Student: I have a nanobody and its target, a DUF1127 domain-containing protein from Pseudomonas.

Target: MTSDDSYRLVHMLWRIRFAKSWDALNLYSRDYLDAVRSLRALGRVTDDQADVLDDLGESCFWHSPIRSGDYADWGPIPF

Starting binder: QVQLVESGGGLVQAGGSLRLSCAVSGRISRIDFMGWFRQAPGKEREFVATITWALGMTLYADSVKGRFTISRDTAKNMVFLQMNSLKIEDTALYYCAVELAVPRPGYSPGEEDNYWGQGTQVTVSS

Modelled complex:
């Protein structure tokens, strides 16, 4: 996994984490999972790395303000 | 149940360097992220840097990219912020934060998933 891949994935994770609508949450989650699948298919992440990335995406989904109602704890994140 | 303690702040001249440390203690389950935020007087808290725990993937605010480096020690449950080429506008109270994974062992709805330290002051002088 390149540093550009890594940076892009964390940025996408944070878009999920701070999504403010159900439509955004679902779109960002789908785009993230598609990105992980693509990197795995290209051999740029391993199967073990992809499993960790899938778990992170799920956790970010559960932590989103839509799900949690607790957006204020991380403040207004400038992403 | 979780405590974060920052250290390493202080007074430094512009162009100088500091290294912040943050130790996580208490009942620590699986960590998703640790990160650094900062708040200058009269401003909103802003994101500085984050690191994913398992894979060590990093993200930086544009204002610090290339100057600051976040790192972690998973054995000691610590996160660090190396701050180089410090500017007067970097003056702020720096907070460490942790976000725990969901789901996790022992999780129940309504449990706190993120924790903050009390902050460590960084003052950059000309």
């Amino acid at each position: 996994m390149t540093s550009d891949d890594s940076y892009r994935l964390v940025h996408m994770l944070w878009r999920i984490r701070f999504a403010k609508s159900w439509d955004a949450l679902n779109l960002y989650s789908r785009d993230y999972l598609d990105a992980v699948r693509s990197l795995r298919a290209l051999g740029r992440v391993t199967d073990d790395q992809a499993d960790v990335l899938d778990d992170l995406g799920e956790s970010c989904f559960w932590h989103s303000p839509i799900r949690s109602g607790d957006y204020a704890d991380w403040g207004p994140i400038p992403f | 149940q979780v405590q974060l303690v920052e250290s390493g702040g202080g007074l430094v001249q512009a162009g100088g360097s500091l290294r912040l440390s943050c130790a996580v203690s208490g009942r620590i389950s699986r960590i998703d992220f640790m990160g650094w935020f900062r708040q200058a007087p009269g401003k909103e808290r802003e994101f500085v840097a984050t690191i994913t725990w398992a894979l060590g993937m990093t993200l930086y605010a544009d204002s610090v990219k290339g100057r600051f480096t976040i790192s972690r020690d998973t054995a000691k449950n610590m996160v660090f912020l190396q701050m180089n080429s410090l500017k007067i506008e970097d003056t702020a109270l720096y907070y460490c934060a942790v976000e725990l994974a969901v789901p996790r062992p022992g999780y129940s709805p309504g449990e706190e998933d993120n924790y903050w330290g009390q902050g460590t002051q960084v003052t950059v002088s000309s």

How does it sit?

Tutor: Every structure and binding outcome here is a computer prediction, not a measurement. Numbering runs sequentially along each chain, not by an antibody scheme.

The binder's Phe33, Phe37, Phe47 and Thr50 gather around target Trp14. In CDR2, Leu55, Met57 and Leu59 cover helical target residues including Tyr7, Val10, Val52 and Leu53. In CDR3, Glu99 forms a salt bridge with target Arg17, and Val102 lies against target Trp62 and His63. This design is our first template.

Student: Phe33Tyr + Leu59Val: good idea or bad idea for binding?

Tutor: Bad idea; predicted binding drops. In CDR1, Tyr33 trades target Trp14 and Cys60 for Trp74. Val59 keeps target Tyr7, Val10 and His11 but no longer reaches Trp14 or Phe79. Both swaps give up Trp14, which may be the cost.

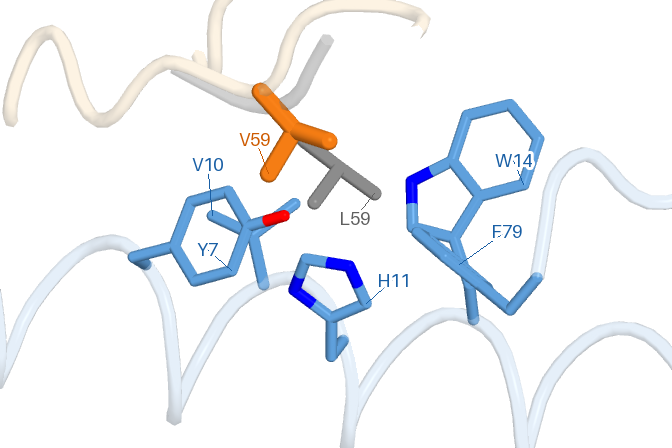
Leu59Val beside target Tyr7, Val10, His11, Trp14 and Phe79, with the old side chain gray, the new one orange and the target blue. Each close-up shows one of several predicted models, with close polar atoms joined by dashes; the text counts only contacts that most of the models share.

Student: Verdict on Arg30Ser + Phe33Leu + Leu59Phe + Val102Asn?

Tutor: Strongly detrimental, as modelled. Ser30 loses the salt bridge to target Asp55, Leu33 loses target Cys60, and Phe59 loses target Phe79. Polar Asn102 only grazes target His63, giving up valine's packing and its backbone hydrogen bond to target Ser59. The losses probably add up.

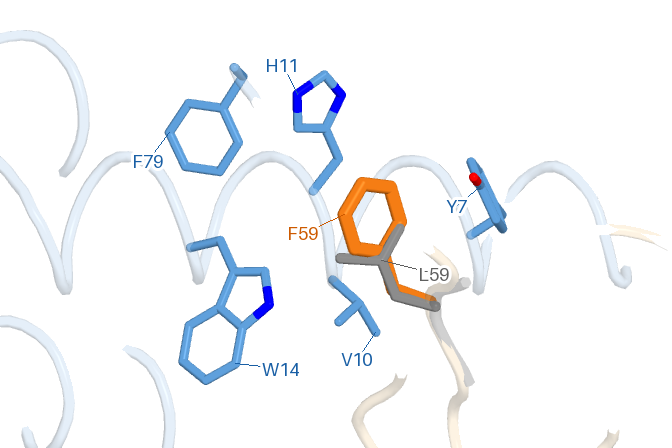
Leu59Phe with target Tyr7, Val10, His11, Trp14 and Phe79.

Student: Is Arg30Lys + Leu55Val + Ala101Val + Val102Ile likely to hurt the interaction?

Tutor: Yes, it is predicted to hurt badly. These look conservative, yet no reliable complex emerges, so there are no new contacts to read. Shortening Leu55 might loosen its hold on target Val52 and Leu53, but that is a guess.

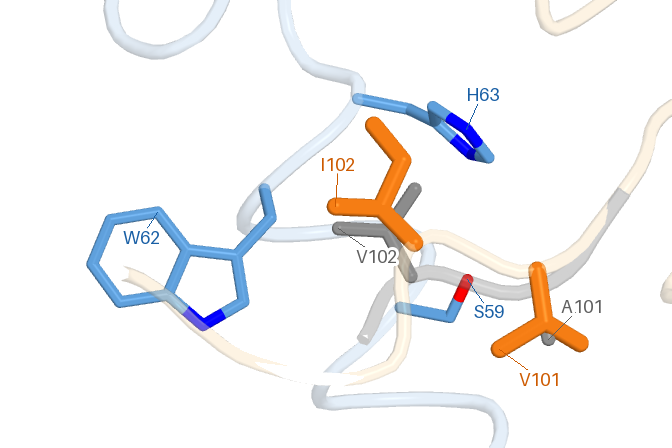
Val102Ile and Ala101Val near target Ser59, Trp62 and His63.

Student: What does Thr50Asp + Thr58Phe + Leu100Ile + Val102Met do to binding?

Tutor: Computed binding becomes weaker. Met102 keeps valine's contacts, while positions 58 and 100 hardly engage the target. Asp50 trades packing on target Trp14 for a salt bridge with Arg17. The binder shifts, and its Phe33, Phe37 and Phe47 lose target Trp14, Trp74 and Pro78, respectively. New charge pairing apparently doesn't repay the lost aromatic packing.

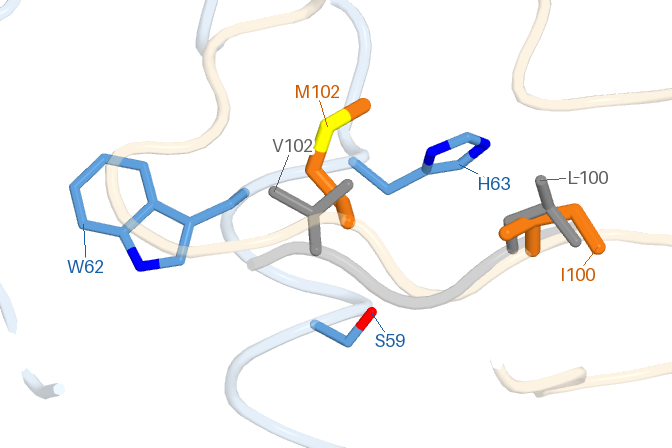
Val102Met and Leu100Ile near target Ser59, Trp62 and His63.

Student: Does Ala54Asp + Leu55Pro + Leu59Arg + Val98Phe impair binding?

Tutor: Yes, predicted binding is severely impaired, with no trustworthy pose. Arg59 brings charge to the largely nonpolar patch around target Val10, Asp54 does so near target Val52, and Pro55 constrains CDR2 while removing a packing leucine. Any could contribute.

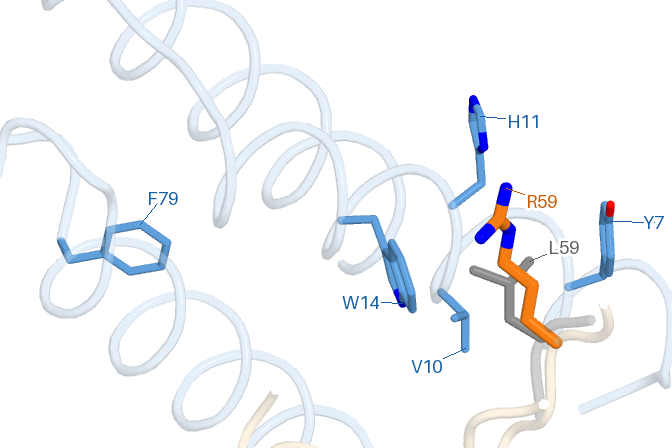
Leu59Arg with target Tyr7, Val10, His11, Trp14 and Phe79.

Student: Can I order Ala54Val + Thr58Ser + Leu59Ala + Val102His without worrying about losing binding?

Tutor: Going by the prediction, yes; binding should improve. Val54 packs against target Val52, which alanine only brushed. His102 retains the backbone hydrogen bond and packs on target Ser59 as well as Trp62 and His63, plausibly a good seat for a polar ring. Ser58 stays peripheral.

Ala59 gives up target His11 and Trp14 but keeps Tyr7, Val10 and Phe79, and binder Met57 gains target Leu9. Binder Tyr60 loses its backbone hydrogen bond to target Tyr7, as it also does in the first trial, so that bond seems dispensable. No swap can claim the gain alone, and all four enter the template.

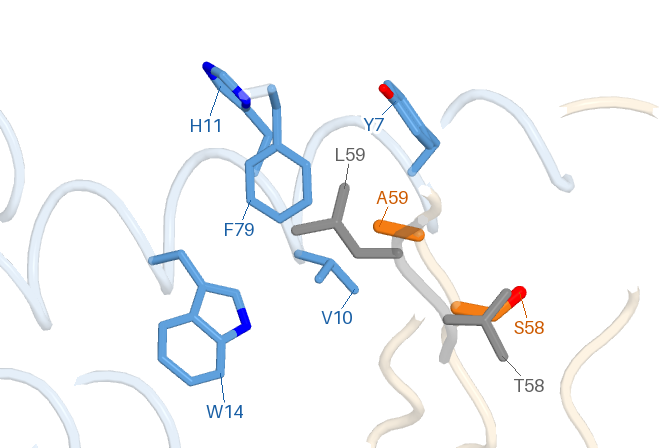
Leu59Ala and Thr58Ser with target Tyr7, Val10, His11, Trp14 and Phe79.

Student: Is Ser58Leu + Ala101Val a good idea or a bad one?

Tutor: A bad one; modelled binding falls below the new template's. Both positions barely meet the target, before or after. Binder Arg104 gains a salt bridge with target Glu58, while binder Ala59 loses target Phe79. The contacts don't clearly explain the drop.

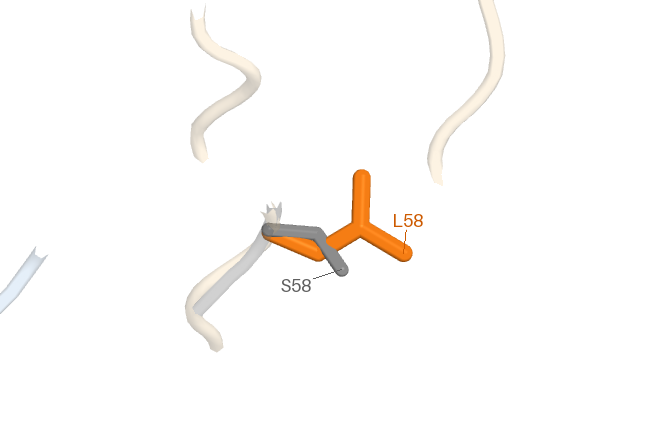
Ser58Leu, with no target residue close enough to be drawn.

Student: Your verdict on Asp32Val + Phe33Arg?

Tutor: Very detrimental in the prediction, which finds no convincing docking. In the template, Asp32 hydrogen-bonds to target Ser59, and Phe33 nestles among target Leu13, Trp14, Cys60 and Trp74. Valine's side chain cannot make that bond, and arginine probably suits such a greasy pocket poorly.

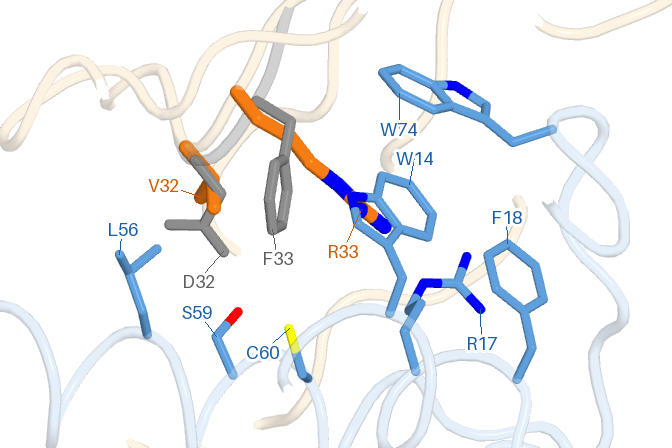
Phe33Arg and Asp32Val laid onto the earlier design's pose, with target Trp14, Arg17, Leu56, Ser59, Cys60 and Trp74.

Student: Would Thr52Asn + Ala59Val + Glu99Asp + His102Trp hurt the interaction?

Tutor: Yes, it likely hurts a great deal; the binder finds no dependable placement. Asn52 is more polar than the threonine resting on target Leu56, Asp99 has less reach toward target Arg17, and Val59 and Trp102 add bulk at existing contacts. Their effects can't be separated.

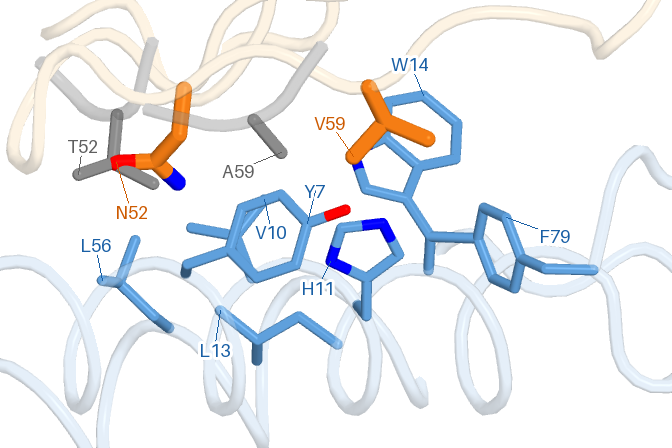
Ala59Val and Thr52Asn with target Tyr7, Val10, Trp14, Leu56 and Phe79.

Student: What is the consequence of Phe33Val + Ser58Ala?

Tutor: Binding is expected to weaken. Val33 keeps only target Trp74, losing Leu13, Trp14 and Cys60, while Ala58 remains marginal. Binder Ala59 also slips off target Tyr7 and Phe79. Valine is hydrophobic, but probably too small for this pocket.

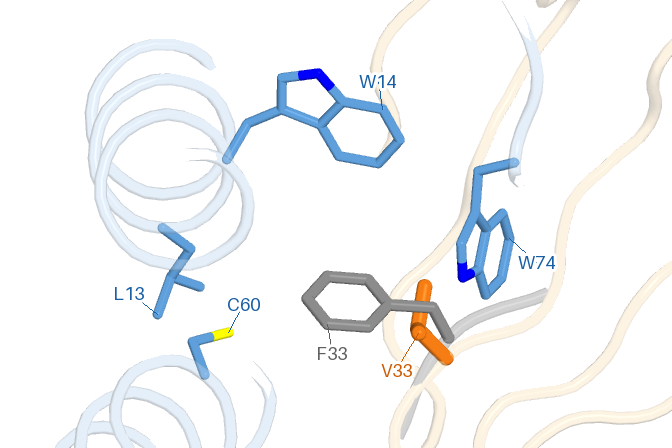
Phe33Val with target Leu13, Trp14, Cys60 and Trp74.

Student: Is binding impaired by Glu99Asp + Asn114Ser?

Tutor: Yes, according to the prediction. Asp99 keeps the salt bridge to target Arg17 and touches Phe79, but no longer packs on Arg17 or Trp74. Position 114 makes only glancing contact either way, and binder Phe47 and Ala59 lose target Phe79. Glutamate's length may matter alongside its charge.

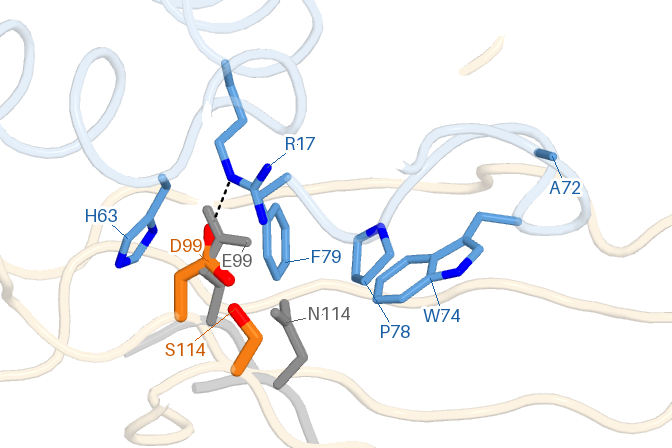
Glu99Asp and Asn114Ser with target Arg17, His63, Trp74 and Phe79.

Student: Could I order Arg30Leu + Leu55Glu + Ser58Thr + Asp113Asn and expect to keep binding?

Tutor: No, predicted binding falls sharply, leaving no credible complex. Arg30 has no stable contact in this template, but Leu55 packs on target Gln49, Val52 and Leu53, and Asp113 hydrogen-bonds to target His63. Putting glutamate against those nonpolar side chains is one plausible cause.

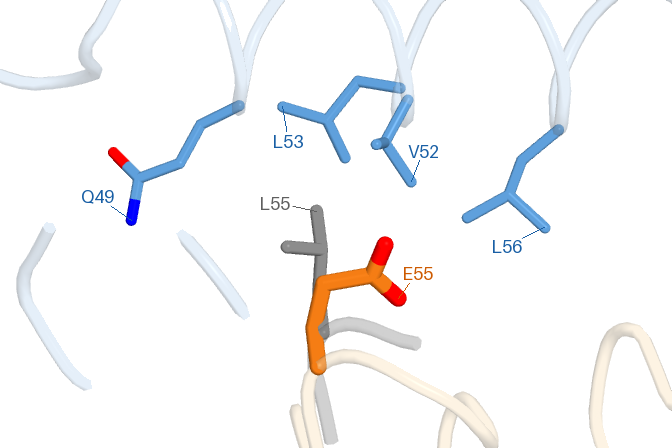
Leu55Glu with target Gln49, Val52, Leu53 and Leu56.

Student: Good idea or bad: Asp32Asn + Leu55Tyr + Glu99Tyr + Asp113Gln?

Tutor: Bad; computed binding drops steeply and the pose is unresolved. Tyr99 cannot form the salt bridge with target Arg17, and Tyr55 may crowd target Val52 and Leu53. The swaps also replace the aspartates that hydrogen-bond to target Ser59 and His63.

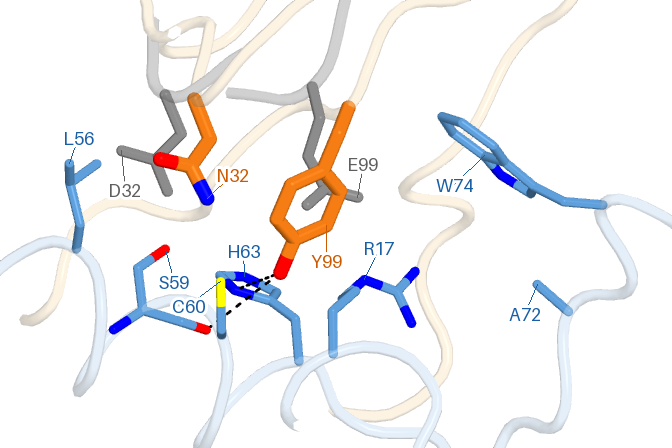
Glu99Tyr and Asp32Asn with target Arg17, Leu56, Ser59, His63 and Trp74.

Student: And the verdict on Phe33Lys + Val98Trp?

Tutor: Predicted to be highly detrimental, with no settled binding mode. Like arginine, Lys33 would bring positive charge into the hydrophobic pocket by target Trp14. Trp98 also adds considerable bulk where valine just skims target Trp74, so either could be responsible.

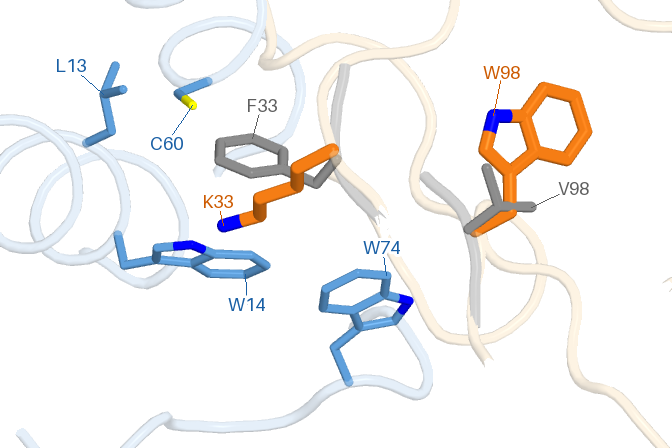
Phe33Lys and Val98Trp laid onto the earlier design's pose, with target Leu13, Trp14, Cys60 and Trp74.

Student: Is Phe33Trp + Val54Ala likely to hurt?

Tutor: No, it is actually predicted to help. Trp33 packs on target Trp14 and Trp74, though it gives up Leu13 and Cys60. Binder Phe37, Glu44 and Lys65 pick up target Trp14, Pro76 and Tyr7, respectively. Restoring Ala54 loosens contact with target Val52, so the broad tryptophan ring is the likelier contributor, although it isn't tested alone. Both swaps enter the template.

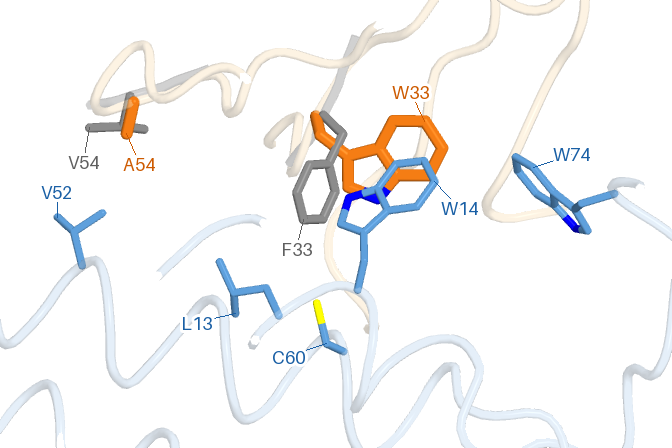
Phe33Trp and Val54Ala with target Leu13, Trp14, Val52, Cys60 and Trp74.

Student: What follows from Ser58Thr + Ala59Leu + Glu99Lys + His102Pro?

Tutor: Modelled binding becomes far weaker, and no pose can be trusted. Thr58 and Leu59 merely restore starting residues. Lys99, though, would face target Arg17 with a like charge, and Pro102 removes the ring lying on target Trp62 and His63 while restricting the backbone. Those seem the likelier causes.

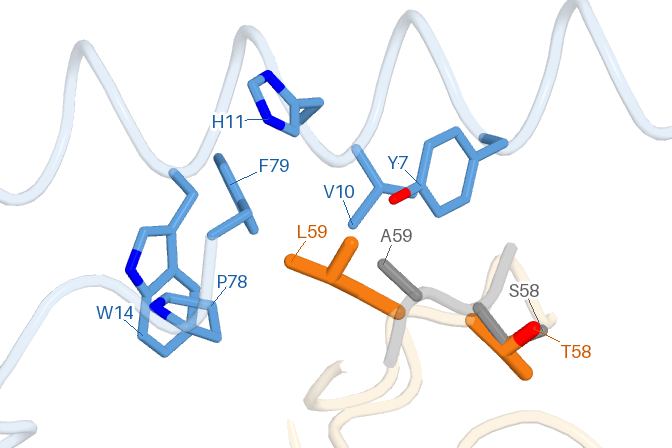
Ala59Leu and Ser58Thr with target Tyr7, Val10, His11, Trp14, Pro78 and Phe79.

Student: Which design is best overall?

Tutor: The template carrying Phe33Trp + Thr58Ser + Leu59Ala + Val102His relative to the start. It is predicted to bind far better than the starting design, with a confidently modelled interface.

Final binder: QVQLVESGGGLVQAGGSLRLSCAVSGRISRIDWMGWFRQAPGKEREFVATITWALGMSAYADSVKGRFTISRDTAKNMVFLQMNSLKIEDTALYYCAVELAHPRPGYSPGEEDNYWGQGTQVTVSS

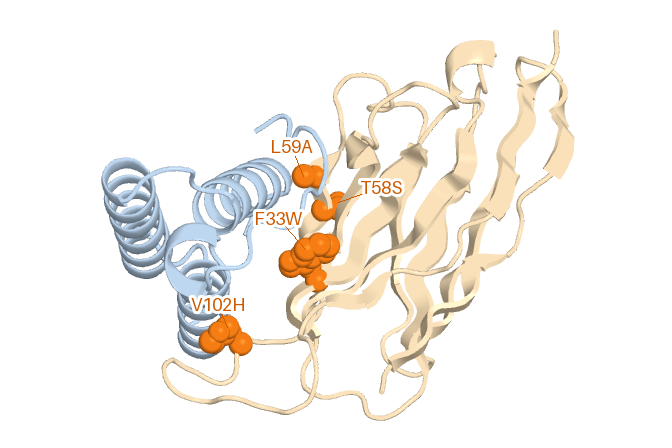
The whole final complex, with the target pale blue, the binder pale orange and side chains that differ from the start as orange spheres.

Student: So what does this target want from a binder?

Tutor: The predictions favor aromatic packing around target Trp14 and Trp74, from binder Trp33 supported by Phe37, Phe47 and Thr50. They favor nonpolar Leu55 and Met57 over target Val52, Leu53 and Val10, with little Ala59 sufficing beside target Tyr7 and Phe79.

On the polar side, they favor binder Glu99 reaching target Arg17, Asp32 hydrogen-bonding to target Ser59, and His102 lying against target Ser59, Trp62 and His63.

Since the swaps all come in groups, the cautions are inferences. Avoid small or positively charged side chains at binder position 33, charge on the nonpolar CDR2 contacts, and shortening or reversing the charge of Glu99. Extra bulk at peripheral positions 58 and 101 shows no predicted benefit, and neither does a salt bridge gained at the expense of packing on target Trp14.